The target is an inclusion body protein from Pseudomonadota.

Target sequence: MSYQATQQPFVRAVPQNAAIPNPQTQISIVIDTAFIVATAGNNINTGVYMMDDQLNSGSSGEGQLELSTVCPVGNLIGFTVYPLDQNSGDTVAITGFNVSQGNVFGNQGYPLQIKPNYWIGQATNAGNQTYQIQVKVTAGGLRPTDYYINWDPFITAR

Starting binder sequence: VNYSDNKDYVIISYELLDVDINDRLIRILKIIRRHKKTGKYRVSYIYKSDEGDLEIIQYDVDSEEEAN

In silico complex, binder last:
Amino acid sequence: MSYQATQQPFVRAVPQNAAIPNPQTQISIVIDTAFIVATAGNNINTGVYMMDDQLNSGSSGEGQLELSTVCPVGNLIGFTVYPLDQNSGDTVAITGFNVSQGNVFGNQGYPLQIKPNYWIGQATNAGNQTYQIQVKVTAGGLRPTDYYINWDPFITAR
Amino acid sequence: VNYSDNKDYVIISYELLDVDINDRLIRILKIIRRHKKTGKYRVSYIYKSDEGDLEIIQYDVDSEEEAN
């Protein structure tokens, strides 16, 4: 899926959204960039750790790659990625989302970029959403190398 | 810190911990990795701060026993 459908690289032209406070549902993603580099991003089944702040809403799979987030309808959902080794020089960025089943994001379709490592969607409709999140890992050092990974978590809005 | 040296780890284990601090349940993810070349173990604790930011605390120890 391409995210180049709009204007200038990453900027939404909606100033009011830039003033929106932190999302009510926050999904944090920690990526073991050392593991990604060692495996060249192939066959990820570990090395990605997802957490949210919605356990009281029924979220499950905390700490796992297949996080299943449950959140109230209407919530903004924030997606933030972090490298596990903060001093490594590695960087991580979300490059896009691919939604497959469900209509939780409604007319928005999928989350929108605020920053490369911070995207926001809205749970407009109730229901179950399967989605693929796509991340670029840039290994630091004198010769930076990019690795592209993706995996398929879940959201239930209710 | 030599960033390239931090890339040669194998994952040993991870564990989700719930810690009660001042009537607040704090969820902490603990990850243990072993450096392939030095044999050192790196322990990472990941949690949400009171301000809502994600915090990552890391340190190295010489043995798996010390990492646990």

All structures and changes in binding described here are computed predictions, and none has been confirmed by measurement.

## Mutant 1

With the swap of binder isoleucine 56 to valine, predicted affinity for the target falls. Ile56, on the fourth strand, rests against target Leu84 and Gln86, whereas valine keeps only Gln86. The shorter side chain probably buries less nonpolar surface. The starting design remains the template, the best design so far, on which the next mutant is built.

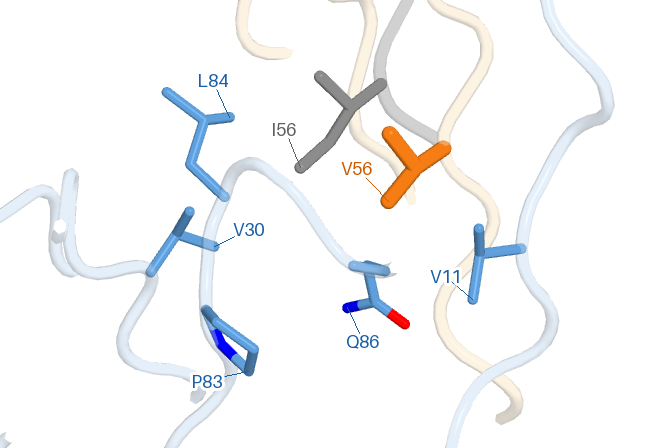
Binder isoleucine 56 (gray) to valine (orange), with target residues including Val30, Leu84 and Gln86 in blue. Each close-up shows one of several predicted models, with close polar atoms joined by dashes; a bond that most other predictions lack is treated as absent in the text.

## Mutant 2

In the mutant combining tyrosine 3 to phenylalanine, isoleucine 11 to leucine, leucine 29 to serine and arginine 33 to tyrosine, predicted binding is far weaker than in the template. No reliable bound arrangement emerges. Binder Arg33 forms salt bridges with target Asp32 and Asp85 in the template, and their loss is a plausible cause, though the four swaps cannot be separated.

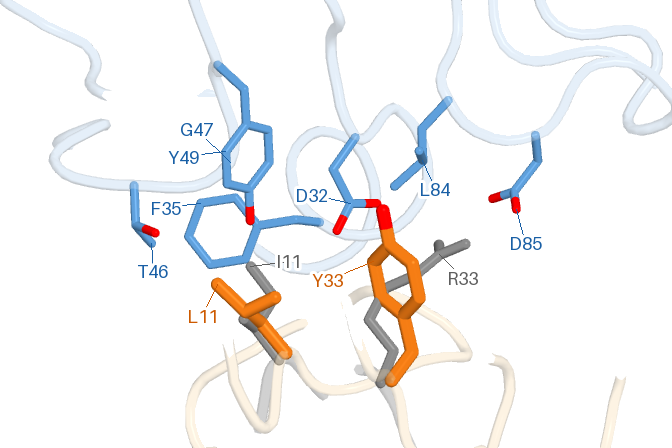
Arginine 33 to tyrosine and isoleucine 11 to leucine, overlaid on the template pose near target Asp32, Phe35 and Asp85.

## Mutant 3

Bearing tyrosine 3 to leucine, arginine 27 to phenylalanine, arginine 33 to asparagine and serine 44 to tyrosine, the binder is predicted to bind less strongly. It shifts, and its Phe27 meets target Met51 in place of Leu55 and Glu62. Binder Asn33 loses the arginine's salt bridges, and the new packing of Tyr44 against target Leu84 and Asp85 apparently does not compensate.

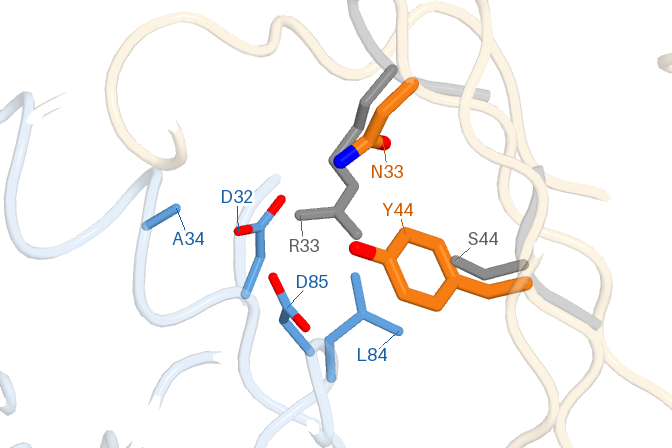
Arginine 33 to asparagine and serine 44 to tyrosine, with target Asp32, Leu84 and Asp85.

## Mutant 4

Serine 44 to lysine is expected to make a far looser binder than the template. Binder Ser44, on the third strand, only grazes target Leu84, and with lysine the complex cannot be placed reliably. A long, charged side chain may be hard to accommodate beside that leucine, but the contacts do not establish the cause.

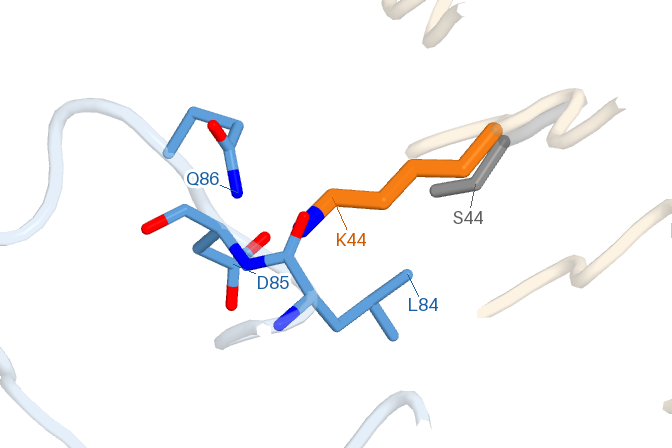
Serine 44 to lysine, overlaid on the template pose near target Leu84, Asp85 and Gln86.

## Mutant 5

The mutant with arginine 27 to glutamate, leucine 29 to methionine, arginine 33 to methionine and leucine 54 to phenylalanine is expected to show much weaker binding than the template. Its position on the target is uncertain. Both binder arginines face acidic target residues in the template, so removing them and adding a carboxylate probably spoils the charge match.

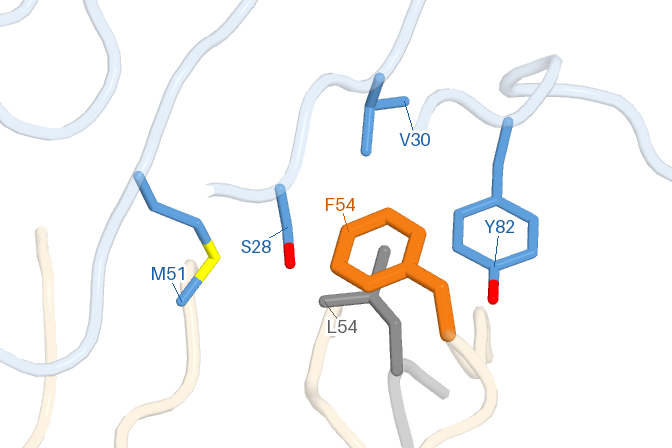
Leucine 54 to phenylalanine, with target Ser28, Val30, Met51 and Tyr82.

## Mutant 6

With lysine 7 to tyrosine, arginine 27 to glutamate, leucine 29 to phenylalanine and lysine 48 to glutamate introduced, computed affinity falls. The binder shifts, and its Tyr7 trades a salt bridge with target Asp90 for a hydrogen bond to the target Asn87 backbone. Binder Glu27 and Glu48 lie near target Glu62 and Asp53, respectively, which suggests that repulsion contributes.

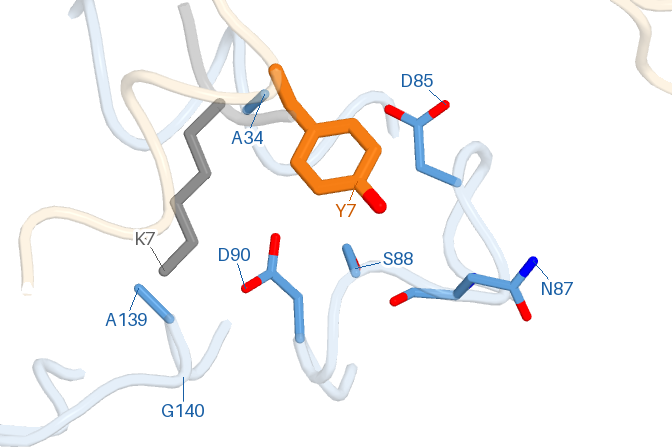
Lysine 7 to tyrosine, with target Asp85, Asn87, Ser88 and Asp90.

## Mutant 7

In the isoleucine 31 to asparagine mutant, modelled binding is weaker than in the template. Binder Ile31, on the second strand, lies against target Tyr49 and Leu84. Asparagine instead hydrogen-bonds to that tyrosine, and the binder moves. The polar bond seems a poor substitute for nonpolar packing here.

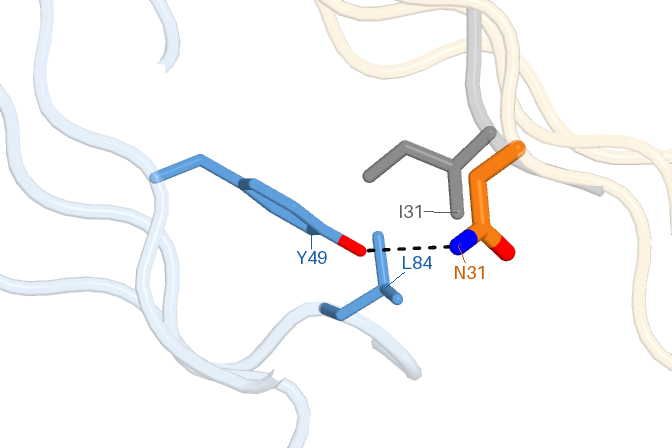
Isoleucine 31 to asparagine, with target Tyr49 and Leu84.

## Mutant 8

Bearing arginine 27 to methionine, isoleucine 46 to phenylalanine, lysine 48 to histidine and glutamine 58 to arginine, the binder is predicted to bind far less strongly. No dependable complex results. In the template, binder Ile46 sits among target Val30, Met51 and Leu84, and binder Gln58 hydrogen-bonds to target Asp85. Crowding by the phenyl ring is possible, but any of the swaps could be responsible.

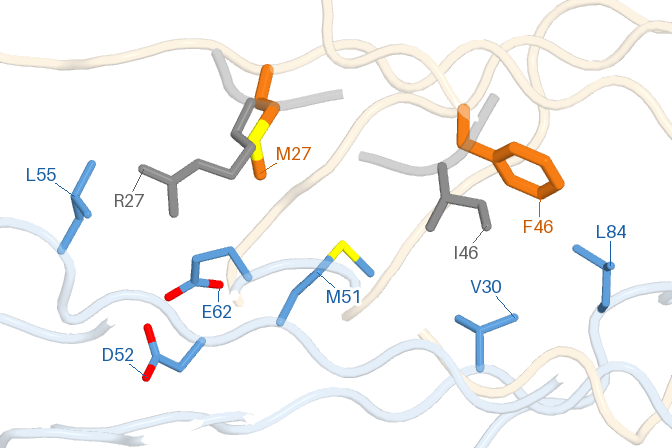
Arginine 27 to methionine and isoleucine 46 to phenylalanine, overlaid on the template pose near target Val30, Met51, Glu62 and Leu84.

## Mutant 9

Isoleucine 31 to tryptophan is predicted to loosen binding greatly. The binder no longer settles into a clear position, perhaps because the indole ring exceeds the space isoleucine fills beside target Tyr49 and Leu84. Together with the asparagine mutant, this suggests that both size and polarity matter here.

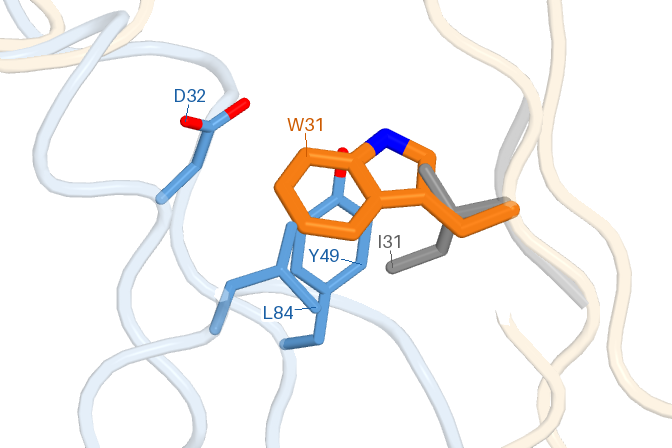
Isoleucine 31 to tryptophan, overlaid on the template pose near target Asp32, Tyr49 and Leu84.

## Mutant 10

The lysine 48 to methionine mutant is expected to show stronger binding than the template. Binder Lys48, on the third strand, only brushes target Gln26 and Ser28, whereas methionine packs against both and against target Met51 and Asp52. A flexible, uncharged chain is probably easier to bury here. Elsewhere, binder Tyr14 gains a hydrogen bond to the target Gly63 backbone, and the binder Leu25 backbone gains one to target Asn56, although some other packing is lost. This mutant becomes the template.

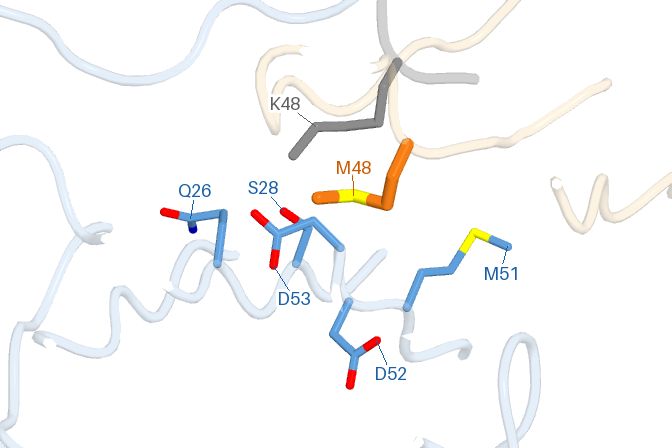
Lysine 48 to methionine, with target Gln26, Ser28, Met51 and Asp52.

## Mutant 11

With tyrosine 47 to arginine introduced, predicted affinity drops. Binder Tyr47 scarcely reaches target Met51, and arginine makes no lasting contact. The hydrogen bond between the binder Leu25 backbone and target Asn56 disappears, so the effect may be indirect.

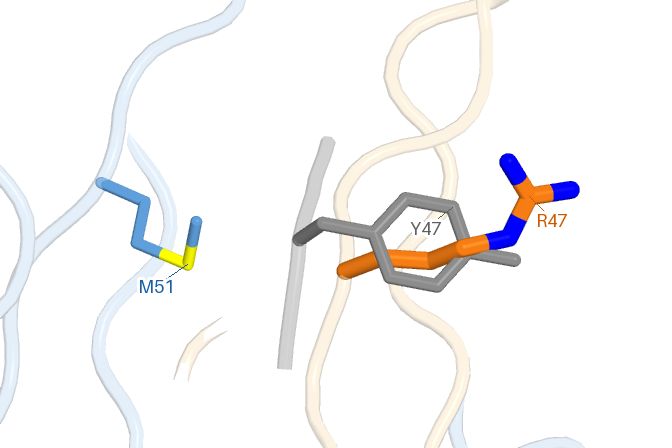
Tyrosine 47 to arginine, with target Met51.

## Mutant 12

In the lysine 7 to tyrosine mutant, predicted binding is about as strong as in the template. This binder loop residue gives up target Ala34 and the salt bridge with target Asp90. In return it lies against target Asp85 and Ser88 and hydrogen-bonds to the Asn87 backbone. The exchange appears even, and the template is unchanged.

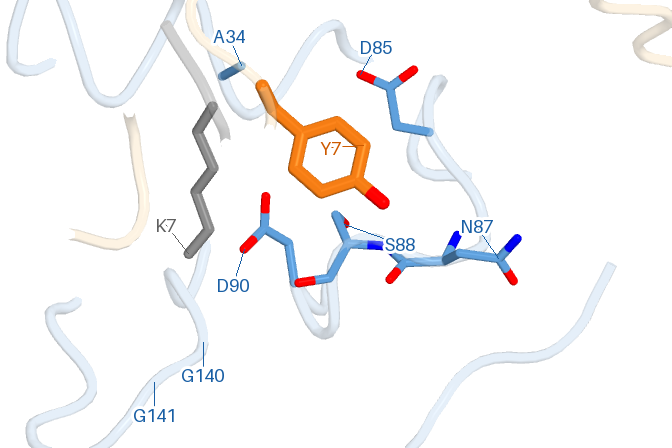
Lysine 7 to tyrosine, with target Ala34, Asp85, Asn87, Ser88 and Asp90.

## Mutant 13

Bearing isoleucine 11 to proline, arginine 24 to lysine, leucine 29 to threonine and isoleucine 31 to leucine, the binder is predicted to bind more strongly. Its Pro11 retains target Phe35 and Thr46, its Leu31 retains target Tyr49, and its Lys24 still only skims target Asn56. Binder Thr29 touches target Tyr49 more lightly than leucine does. These contacts do not explain the gain. All four swaps enter the template.

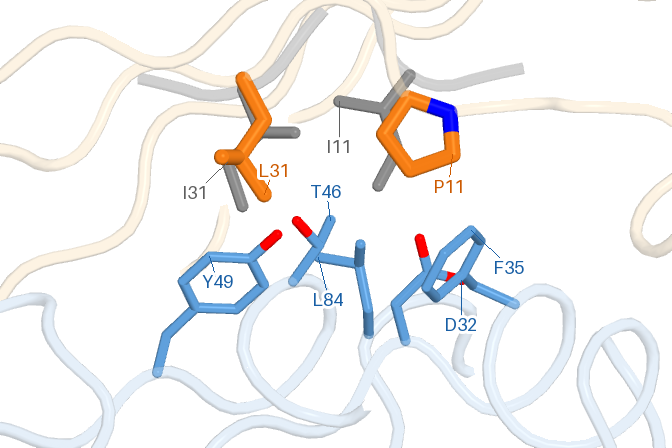
Isoleucine 11 to proline and isoleucine 31 to leucine, with target Phe35, Thr46 and Tyr49.

## Mutant 14

Methionine 48 to histidine is expected to make a much looser binder. Binder Met48 lies along target Gln26, Met51, Asp52 and Asp53, while the histidine mutant has no well-defined placement. A rigid, polar ring probably cannot follow this surface as methionine does.

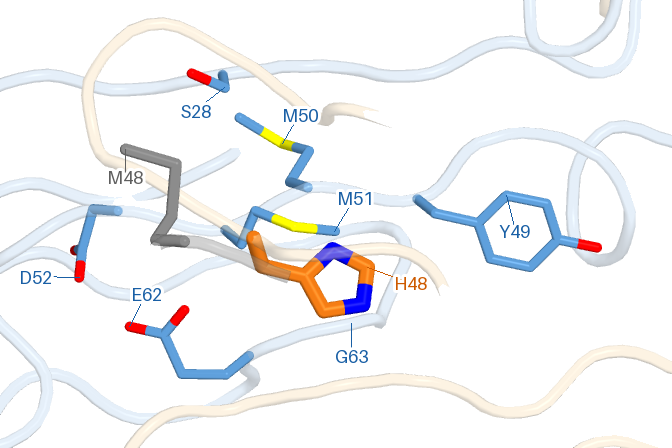
Methionine 48 to histidine, overlaid on the template pose near target Ser28, Met51 and Asp52.

## Mutant 15

The mutant with valine 1 to glutamine, asparagine 6 to histidine, lysine 7 to tyrosine and histidine 35 to asparagine is expected to bind more strongly than the template. Where binder Asn6 makes only glancing contact, His6 packs against target Ala34, Asp85, Ser88 and Asp90. Binder Tyr7 keeps target Ala34 and adds Val37, and both new rings hydrogen-bond to target Asp90. The binder Gln1 backbone bonds to target Asn87, while binder position 35 stays out of contact.

Since tyrosine 7 alone is neutral on an earlier template, the gain may reflect the loop acting as a whole. All four swaps are carried forward.

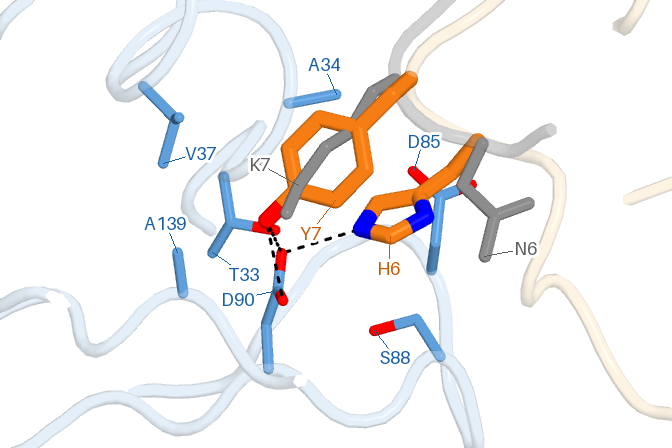
Lysine 7 to tyrosine and asparagine 6 to histidine, with target Ala34, Val37, Ser88 and Asp90.

## Mutant 16

With tyrosine 47 to valine, methionine 48 to serine, glycine 52 to arginine and glutamine 58 to leucine introduced, computed affinity falls sharply. The bound geometry is unresolved. Serine is probably too short to replace binder Met48, and leucine cannot reproduce a side-chain hydrogen bond to target Asp85, but the share of each swap is unknown.

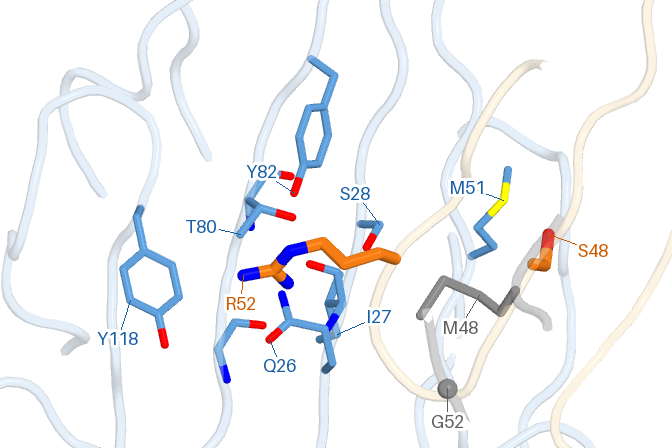
Glycine 52 to arginine and methionine 48 to serine, overlaid on the template pose near target Gln26, Ser28, Met51 and Tyr82.

## Mutant 17

In the leucine 54 to phenylalanine mutant, modelled binding roughly matches the template. Either side chain on the binder's fourth strand covers target Ser28, Val30, Met51 and Tyr82. The site seems to accept a larger nonpolar group without benefit, and the swap is not kept.

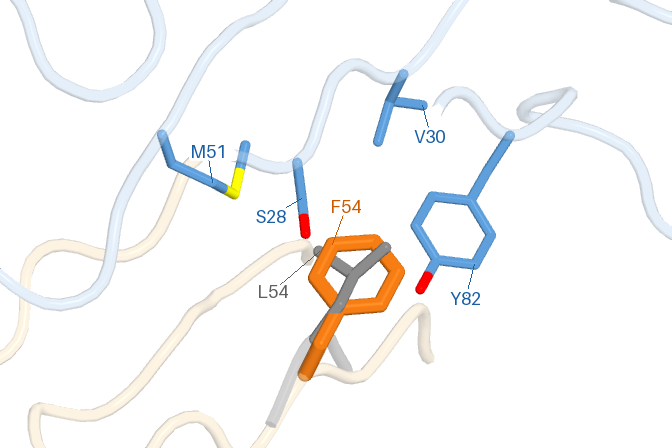
Leucine 54 to phenylalanine, with target Ser28, Val30, Met51 and Tyr82.

## Mutant 18

Bearing tyrosine 14 to isoleucine, arginine 33 to lysine, arginine 42 to asparagine and leucine 54 to alanine, the binder is predicted to bind less strongly. It shifts, and its Ile14 lacks the hydrogen bond to target Gly63. Binder Lys33 still pairs with target Asp32, but neither it nor Asn42 pairs with target Asp85. Binder Ala54 retains only target Tyr82. The polar and nonpolar losses may both contribute.

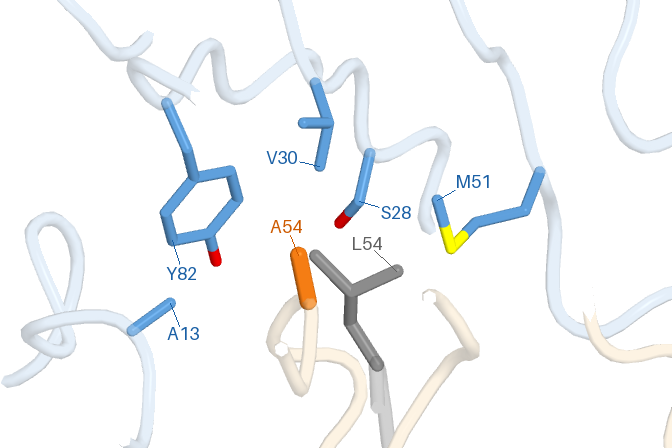
Leucine 54 to alanine, with target Ser28, Val30, Met51 and Tyr82.

## Mutant 19

Together, asparagine 2 to serine, serine 4 to alanine, proline 11 to phenylalanine and leucine 16 to serine are predicted to leave binding neither appreciably tighter nor looser. Binder Phe11 keeps target Thr46 but loses Phe35, and some contacts of the binder's N-terminal loop lapse. The other three positions are marginal to the interface, which may explain their tolerance. The template stands.

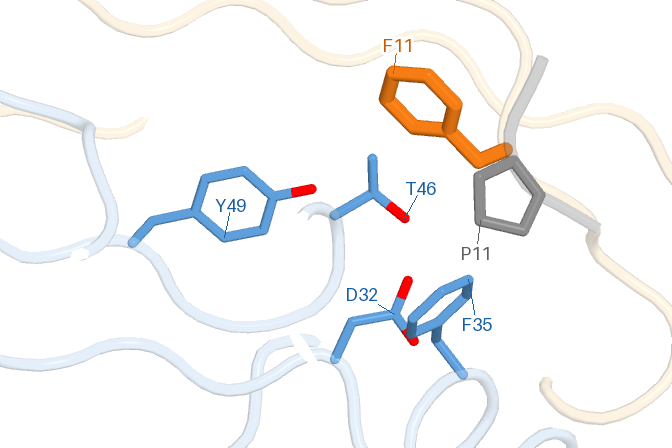
Proline 11 to phenylalanine, with target Phe35, Thr46 and Tyr49.

## The resulting design

The best design overall is mutant 15, which also carries the swaps of mutants 10 and 13 and is predicted to bind far more strongly than the starting design.

Final binder sequence: QNYSDHYDYVPISYELLDVDINDKLIRITKLIRRNKKTGKYRVSYIYMSDEGDLEIIQYDVDSEEEAN

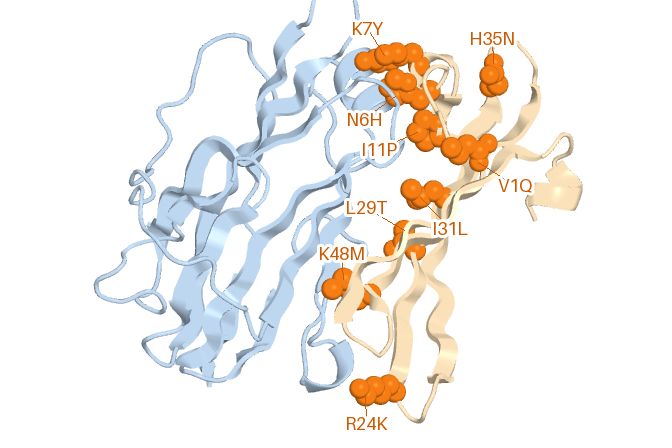
The final complex, with the target pale blue, the binder pale orange and the side chains that differ from the start as orange spheres.

The predictions favor medium-sized nonpolar side chains over target Val30, Tyr49, Met51, Tyr82 and Leu84. Single swaps support methionine over lysine or histidine at binder position 48, isoleucine over valine at 56, and isoleucine over asparagine or tryptophan at 31, where leucine also fits. Position 54 accepts leucine or phenylalanine, and binder Ile46 completes the patch.

Around this core, they favor partners for the target's acidic residues: binder Arg27 beside target Glu62, binder Arg33 with target Asp32 and Asp85, binder Arg42 and Gln58 with target Asp85, and the hydrogen-bonding rings of binder His6 and Tyr7 at target Asp90. These preferences rest on combined swaps and are less certain. The predictions disfavor lysine at binder position 44, arginine at 47 and, more tentatively, acidic residues at 27 and 48.